The target was the FAD assembly factor SdhE from Gammaproteobacteria.

Target sequence: MVDDIELNRLSWHSRRGMLELDVLLVPFVKEAYPNLDAEDQARFRKLLACEDQDMFGWFMRREEPADPDLRRMVTIILDRVQPK

Starting nanobody, numbered sequentially along the chain: QVQLQESGGGLVQPGGSLRLSCAASGFNFDTGIMSWVRQAPGEGREWVSDIRLKNGRIFYADSVKGRFTIARDNVKNTLYLLMDSLKSDDTAVYYCARIDDDDYSYSLDGFDHWGQGTQVTVSS

This is the structural model for those sequences.
Amino acid sequence: MVDDIELNRLSWHSRRGMLELDVLLVPFVKEAYPNLDAEDQARFRKLLACEDQDMFGWFMRREEPADPDLRRMVTIILDRVQPK
Amino acid sequence: QVQLQESGGGLVQPGGSLRLSCAASGFNFDTGIMSWVRQAPGEGREWVSDIRLKNGRIFYADSVKGRFTIARDNVKNTLYLLMDSLKSDDTAVYYCARIDDDDYSYSLDGFDHWGQGTQVTVSS
């Protein structure tokens, strides 16, 4: 279960100040993160420890993370916002 | 061995300012997350601020944003909390805490190391 302190800190850590990242990460914390299983929640927290430039490259599909946990999480985030 | 020791607490009037220090040792001061957490008498702990040491990114709880500033000194291995516009609601014991790089939890149970705390009292 995600308590209020955890969610509050996650929300602030997700706001990177870069539009390309914020439009993906901020809604994900509010709308998707609480419903992930524990392993995917840990993957998201691992993603938040990465540098903005690395995430930008992954979300813009210019690069792929070497770490399989990060690849899975990037996929989950991007799939959530893909047009059908 | 990781050691965290807070200082700088005291009695201050509403509207006043105070600077807390957390002397840190036993770890690489460019890794992990360092935090300030406070606890008012008879209440649970409340997260105040984080700094991610690798890149210096800083985060504040809504209750202190705009009034408190977290800062660090890599030469002295010291974390600071500069508190301005203090209110009676800020009365609490203030703790310095740390998450090592291997622990990504954002709950208060995720902190690996805690200091002993320093008392801040805001009263007229």
């Amino acid at each position: 279960m995600v308590d209020d302190i955890e969610l509050n800190r996650l929300s602030w850590h997700s706001r990177r100040g870069m539009l390309e990242l914020d439009v993906l990460l901020v809604p994900f914390v509010k709308e998707a993160y609480p419903n992930l299983d524990a392993e995917d929640q840990a993957r998201f927290r691992k993603l938040l420890a990465c540098e903005d430039q690395d995430m930008f490259g992954w979300f813009m599909r210019r690069e792929e993370p070497a770490d399989p946990d990060l690849r899975r999480m990037v996929t989950i985030i991007l799939d959530r916002v893909q047009p059908k | 061995q990781v050691q965290l020791q807070e200082s700088g607490g005291g009695l201050v009037q509403p509207g006043g300012s105070l600077r807390l220090s957390c002397a840190a040792s036993g770890f690489n001061f460019d890794t992990g997350i360092m935090s300030w957490v406070r606890q008012a008498p008879g209440e649970g702990r409340e997260w105040v601020s984080d700094i991610r040491l690798k890149n210096g990114r800083i985060f504040y709880a809504d209750s202190v944003k705009g009034r408190f500033t977290i800062a660090r000194d890599n030469v002295k291995n010291t974390l600071y909390l500069l508190m301005d516009s203090l209110k009676s609601d800020d009365t609490a014991v203030y703790y310095c805490a740390r998450i090592d790089d291997d622990d990504y939890s954002y709950s208060l149970d995720g902190f690996d190391h805690w200091g002993q705390g320093t008392q801040v009292t805001v009263s007229s």

Every structure and binding effect described here was predicted by computation rather than measured.

The first variant combined F59Y in CDR2 with I99T in CDR3 and was predicted to bind better than the starting nanobody, which had no reliable placement on SdhE. Binder Tyr59 now lay against the target's helical residues Trp12 and His13, while Thr99 only grazed target Arg9. The gain could not be assigned to either mutation from this comparison, and both were kept as the working design.

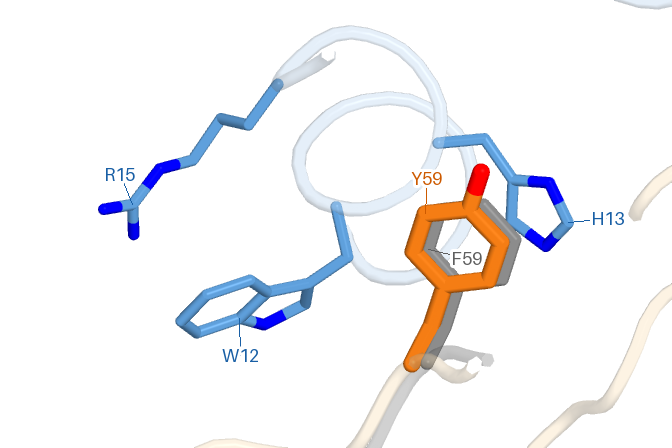
F59Y is shown with the old side chain in gray, the new one in orange, and target Trp12, His13 and Arg15 in blue. The close-ups each come from a single predicted structure, whose polar contacts are dashed; the text counts only contacts that most of the models share.

With N55S in CDR2, predicted affinity fell. Binder Asn55 had made only marginal contact with target Glu51, yet the serine variant could not be placed with confidence. The longer amide may reach that loop more easily, although so light a contact hardly explained the loss. Asn55 was retained.

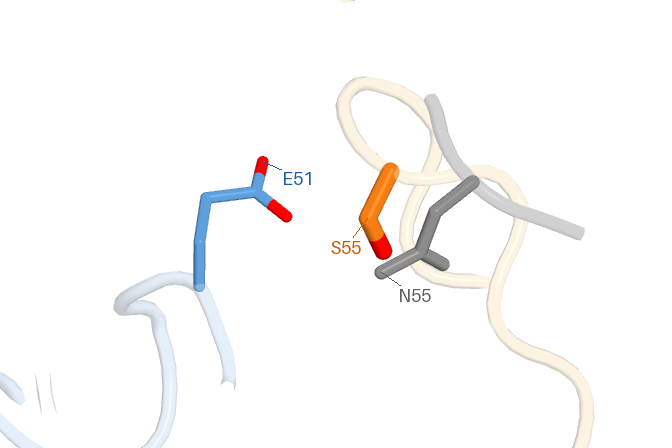
N55S is shown beside target Glu51.

R52M, also in CDR2, left predicted binding about the same and was not adopted. Binder Arg52 had rested against target His13 and Ala49, whereas methionine contacted only His13. A long neutral side chain apparently served about as well as a charged one at this stage.

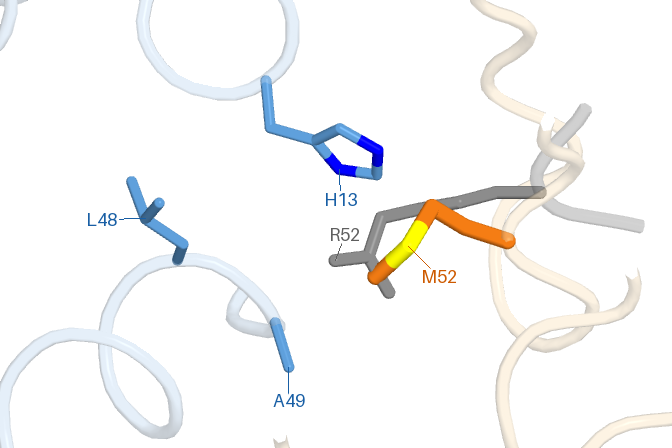
R52M is shown with target His13, Leu48 and Ala49.

The next variant carried D30N in CDR1, G56N in CDR2 and D103N in CDR3, and it came out ahead in the prediction. None of these positions engaged the target consistently, before or after. Removing negative charge or altering loop shape may have helped, but the contacts offered no explanation. All three asparagines entered the working design.

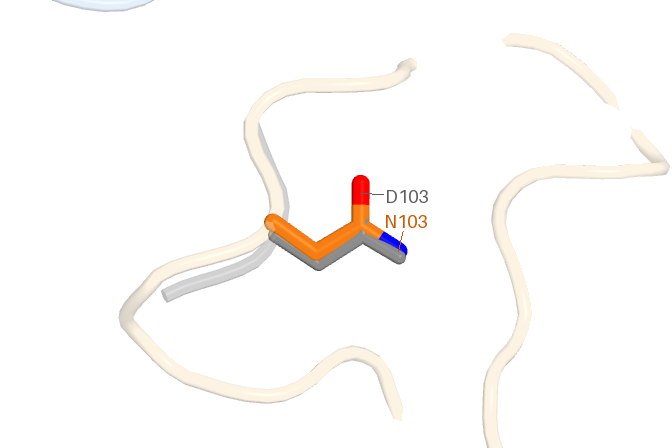
D103N is shown with no target residue near enough to draw.

Combining I33M in CDR1 with D50Q and R52S in CDR2 was predicted to destabilize the complex severely. Binder Asp50 had formed a salt bridge with target Arg9 and had both hydrogen-bonded to and packed against His13. Binder Ile33 had brushed the same residues, and Arg52 had leaned on target Ala49. The variant had no dependable binding orientation and was discarded. Loss of the negative charge facing Arg9 was a plausible cause, though the other mutations may have contributed.

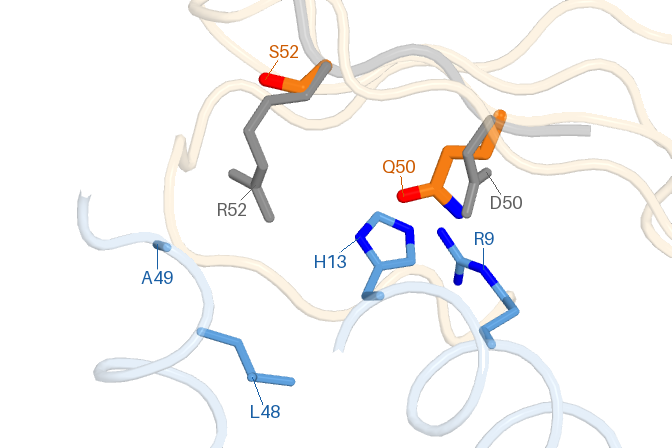
D50Q and R52S are overlaid on the earlier pose with target Arg9, His13, Leu48 and Ala49.

Predicted affinity fell sharply with the CDR3 pair Y104W and Y106T. Binder Tyr104 had packed against target Arg45, Lys46 and Ala49, with a backbone hydrogen bond to Arg45. Binder Tyr106 had nestled among target Glu6, Arg9, Leu10, His13 and Arg45, with a backbone hydrogen bond to Arg9. Together the rings had covered both helical stretches of the site, and without them no clear pose remained. Tryptophan may have been too bulky or threonine too small, and both tyrosines stayed.

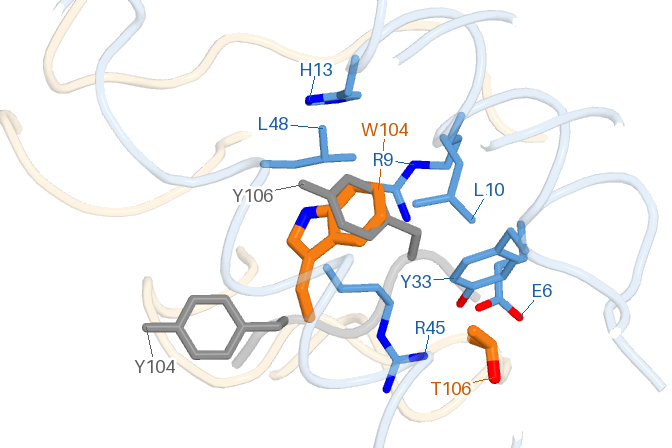
Y104W and Y106T are overlaid on the earlier pose with target residues including Arg9, His13 and Arg45.

A variant with D50T in CDR2 and Y104D and S107K in CDR3 came out far behind in the prediction and was dropped. It removed both the carboxylate paired with target Arg9 and the ring lying along target Arg45, Lys46 and Ala49. It also put a positive lysine where binder Ser107 had skimmed target Asp3, Glu6 and Arg9. Any of these changes could have accounted for its failure to settle on the target.

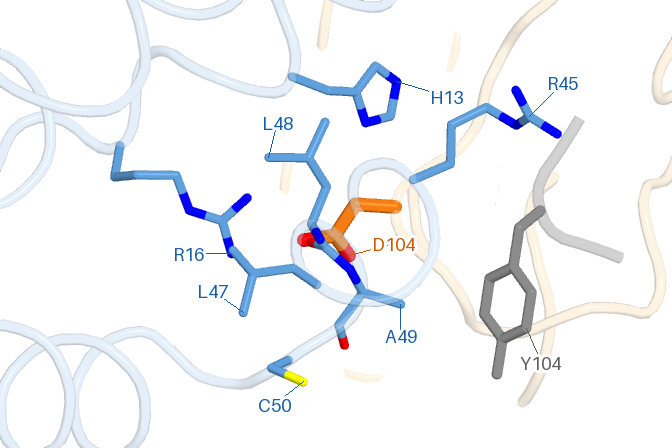
Y104D is overlaid on the earlier pose with target residues including Arg45, Leu48 and Ala49.

S105R and F111Y, both in CDR3, gave a variant predicted to bind much worse. Binder Ser105 had lightly touched target Arg9 and Arg45, and Phe111 had packed against Arg9. After mutation the binding mode was uncertain. An added arginine could have been repelled by the target's arginines, or the new hydroxyl could have crowded its surroundings. Neither mutation was kept.

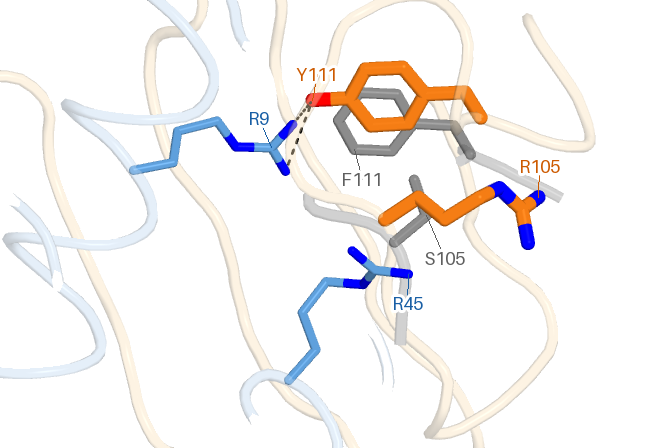
S105R and F111Y are shown with target Arg9 and Arg45.

Y59N alone lowered predicted affinity greatly. The ring of binder Tyr59 had covered target Trp12 and His13, and with asparagine there the nanobody lost its defined placement. In this background, a small polar amide probably could not replace the broad surface that an aromatic side chain presents to other rings. Tyr59 remained.

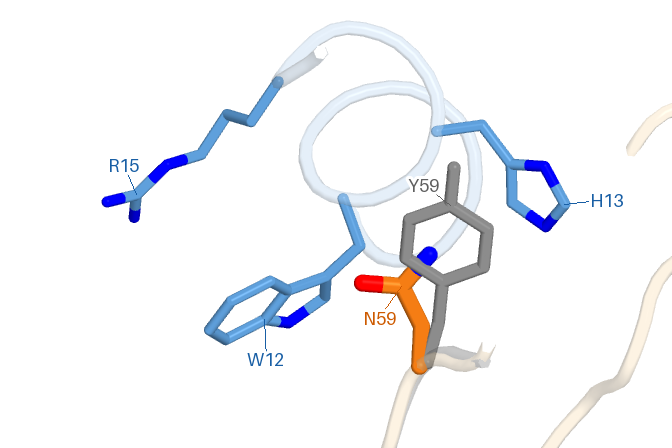
Y59N is overlaid on the earlier pose with target Trp12, His13 and Arg15.

The single CDR3 mutation Y106A was predicted to destabilize the complex strongly and was rejected. Trimming binder Tyr106 to a methyl group removed the ring that had fitted among target Glu6, Arg9, Leu10, His13 and Arg45, and no convincing pose survived. Because nothing else changed, this result pointed to Tyr106 as an anchor of the interface.

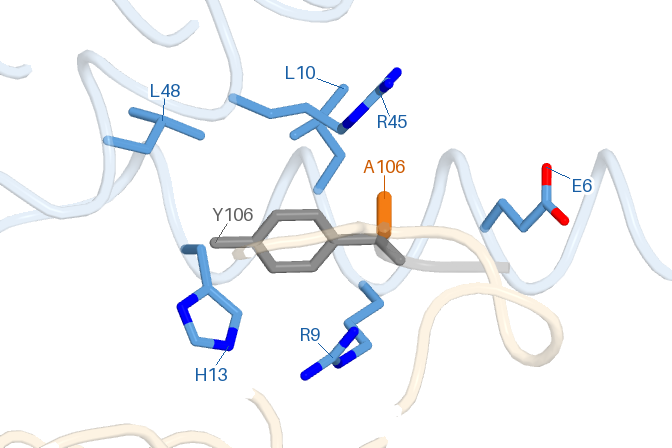
Y106A is shown with target Glu6, Arg9, Leu10, His13, Arg45 and Leu48.

When D50N was paired with Y106I, predicted binding was far worse, and neither was carried forward. Asparagine preserved the approximate shape of binder Asp50 but not the charge needed for its salt bridge to target Arg9. Isoleucine offered hydrophobic bulk without the flat ring of binder Tyr106. The variant could not be positioned reliably, but losing the tyrosine alone might have been enough for that.

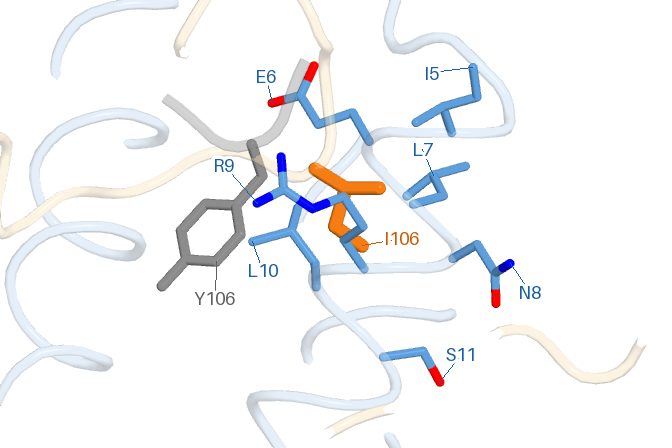
Y106I is overlaid on the earlier pose with target residues including Glu6, Arg9 and Leu10.

The reversion Y59F came out about level in the prediction, so the working design kept tyrosine. Binder Phe59 lay against target Trp12 and His13 just as Tyr59 had, which suggested that the ring mattered and the hydroxyl was dispensable. It also hinted that I99T had driven the first gain, although the background had since changed.

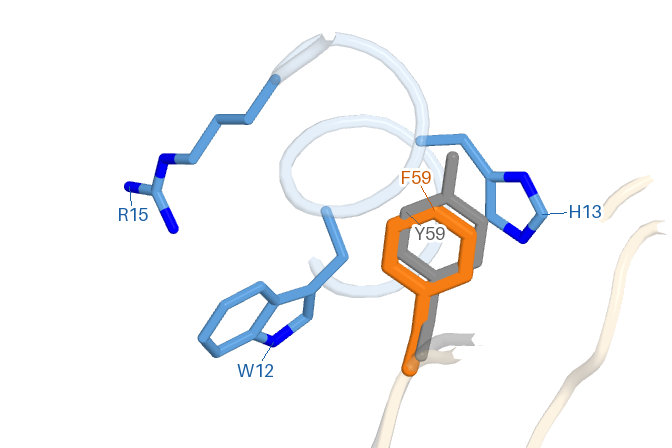
Y59F is shown with target Trp12, His13 and Arg15.

S35R in CDR1 together with Y59W in CDR2 caused a large fall in predicted affinity. Binder Ser35 had just reached target Arg9, so an arginine there may have brought crowding and charge repulsion. Tryptophan kept position 59 aromatic but may have been too large for the space beside target Trp12 and His13. No trustworthy pose was available to distinguish these possibilities, and the variant was set aside.

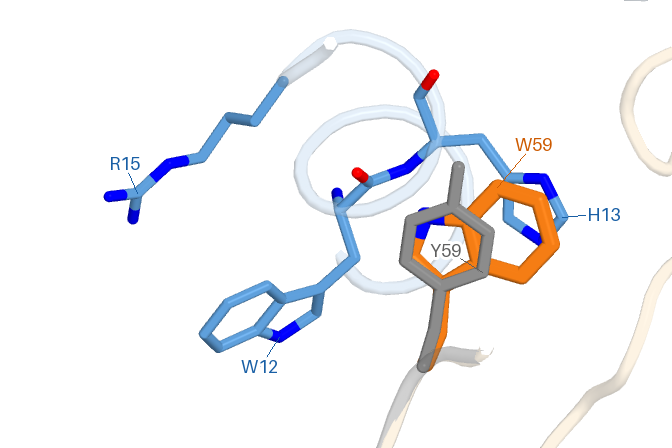
Y59W is overlaid on the earlier pose with target Trp12, His13 and Arg15.

The CDR2 variant K54F was predicted to bind worse. The salt bridge from binder Lys54 to target Glu51 gave way to simple packing by phenylalanine, and binder Arg52 lost its contact with target Ala49. A nonpolar ring was probably a poorer partner for this acidic loop residue, and lysine was retained.

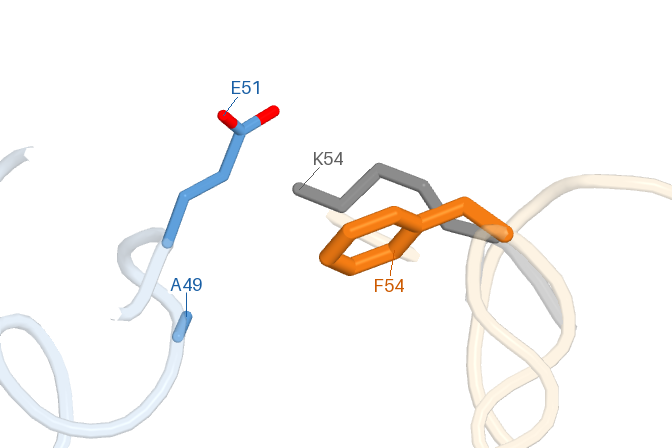
K54F is shown with target Ala49 and Glu51.

I33E, R57Y and S107N, one in each CDR, together came out behind in the prediction. Binder Glu33 packed against target Trp12 and hydrogen-bonded to His13, and binder Asn107 made a backbone hydrogen bond to target Arg9, where their predecessors had made only glancing contacts. However, binder Arg57 had formed a salt bridge with target Asp52 and a hydrogen bond to the backbone of Arg16, despite that residue's like charge, whereas Tyr57 merely grazed target Trp12 and Arg16.

The surrounding interface also shifted. Binder Trp47 gained contact with target Asn8, and binder Asp50 and Arg52 with target Trp12. Meanwhile Asp50 lost its salt bridge to target Arg9 and its hydrogen bond to His13, and Arg52 left target Ala49. The new contacts apparently did not compensate for those lost, and the working design was unchanged.

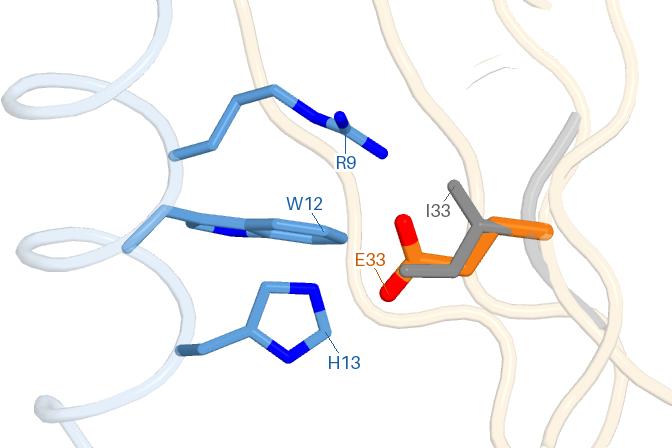
I33E is shown with target Arg9, Trp12 and His13, with the old binder overlaid on the new pose.

I33W in CDR1 and F111I in CDR3 were jointly predicted to stabilize the complex. Binder Trp33 packed against target His13, which isoleucine had scarcely reached, while Ile111 gave up the contact that phenylalanine had made with target Arg9. New hydrogen bonds joined binder Arg52 to the backbone of target Ala49 and binder Tyr106 to His13, although binder Arg57 lost its bond to the target Arg16 backbone. Closer enclosure of His13 was a plausible source of the gain, but neither mutation was tested alone. Both joined the working design.

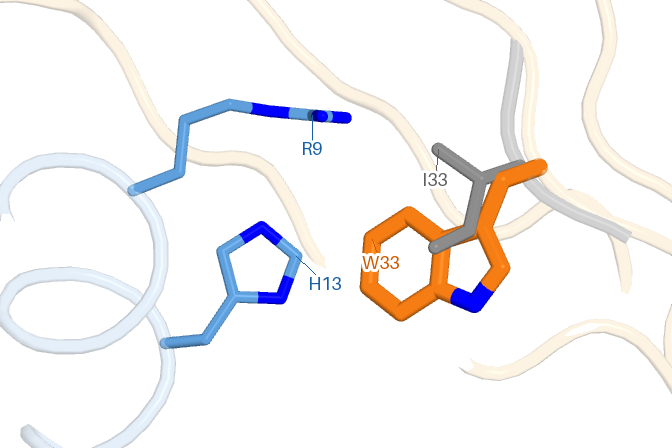
I33W is shown with target Arg9 and His13.

A variant bearing D50P in CDR2 with Y106R and L108I in CDR3 was predicted to bind far worse and was not kept. Proline removed the carboxylate that had engaged target Arg9 and His13, and arginine replaced the anchoring ring with a positive charge near Arg9. Isoleucine reshaped a side chain that had rested on target Ile5. No well-defined complex emerged, probably because several central interactions were disturbed at once.

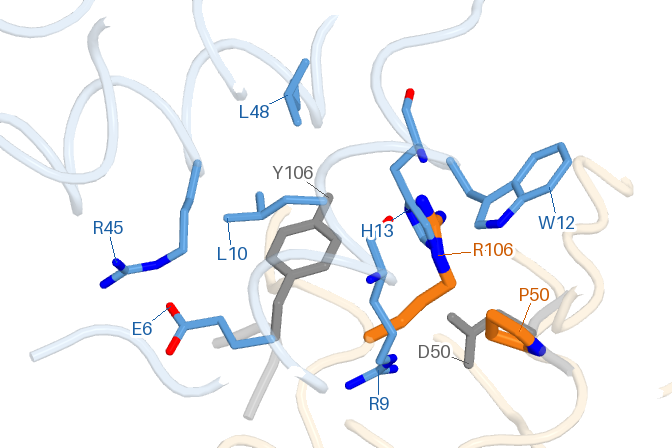
Y106R and D50P are overlaid on the earlier pose with target residues including Arg9, His13 and Arg45.

With D101E in CDR3, predicted affinity rose. Neither aspartate nor glutamate held a persistent target contact, but binder Ser105 gained a backbone hydrogen bond to target Arg9. Since the charge was unchanged, the longer side chain may have acted indirectly by adjusting the loop. Glu101 was carried forward.

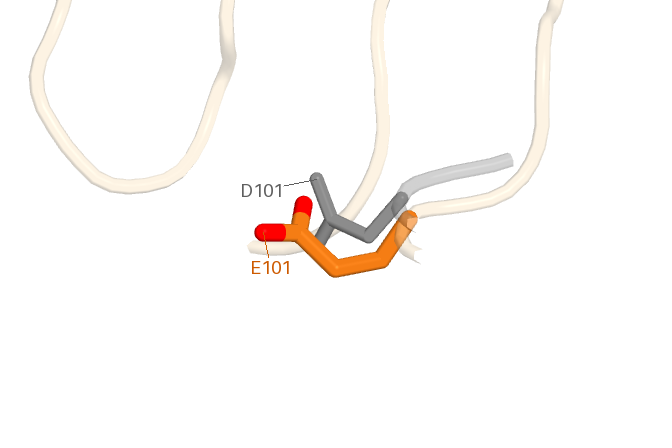
D101E is shown with no target residue near enough to draw.

The CDR2 combination K54R, R57H and Y59N lowered predicted affinity and was not adopted. Binder Arg54 formed a salt bridge with target Glu51, whereas Lys54 by then had no lasting contact. However, binder Arg57 had paired with both Glu51 and Asp52 of the target, and His57 only brushed target Arg16. Binder Asn59 packed against and hydrogen-bonded to target His13 but no longer covered Trp12. Asparagine at this position thus allowed a defined pose in this background, though the lost salt bridges and ring packing probably outweighed the gains.

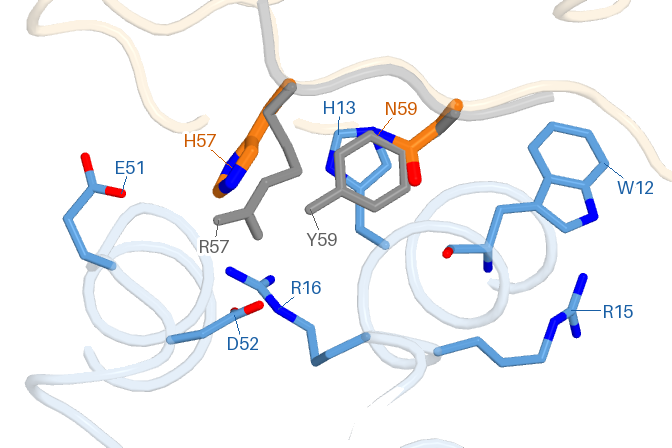
Y59N and R57H are shown with target Trp12, His13, Arg15, Arg16, Glu51 and Asp52.

The best design overall carried D30N, I33W, G56N, F59Y, I99T, D101E, D103N and F111I. It was predicted to bind far better than the starting nanobody, and its interface was modelled with moderate confidence.

Final sequence: QVQLQESGGGLVQPGGSLRLSCAASGFNFNTGWMSWVRQAPGEGREWVSDIRLKNNRIYYADSVKGRFTIARDNVKNTLYLLMDSLKSDDTAVYYCARTDEDNYSYSLDGIDHWGQGTQVTVSS

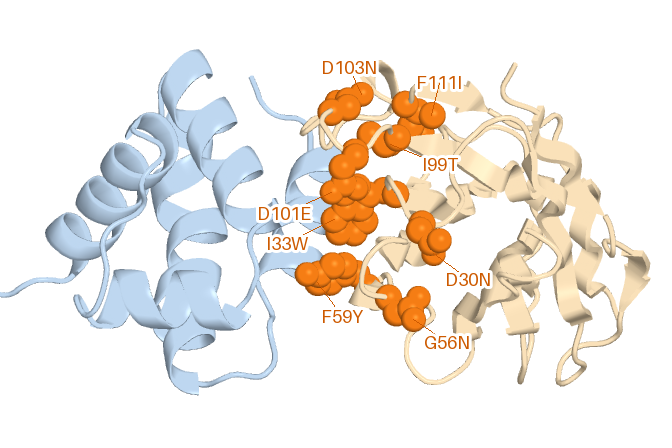
The whole final complex is shown with the target in pale blue, the binder in pale orange and the side chains that differ from the start as orange spheres.

Taken together, the predictions favored a binder that surrounded target Arg9, Trp12 and His13 with aromatic rings and a well-placed carboxylate. The clearest preferences were for tyrosine at binder position 106 and tyrosine or phenylalanine at 59. They also supported binder Asp50 opposite target Arg9 and His13, Tyr104 along the target helix bearing Arg45 and Ala49, and Trp33 against His13, although those positions changed only in combinations. The target's acidic Glu51 and Asp52 were best matched by polar or positive CDR2 residues, namely Lys54, Asn55 and Arg57. In the final model, binder Arg52 bonded to the target Ala49 backbone and Leu108 covered target Ile5. The untested framework residues Trp47 and Ala61 packed against target Trp12, and framework Asp62 paired with target Arg15.

The predictions disfavored removing the ring at binder position 59 or 106, and they went against combinations that replaced Asp50 or Arg57, placed tryptophan at 59 or 104, or added positive charge near target Arg9 through binder positions 35, 105, 106 or 107. They favored keeping the central contacts intact while adjusting the loops around them, including positions such as 101 that made no steady contact with SdhE.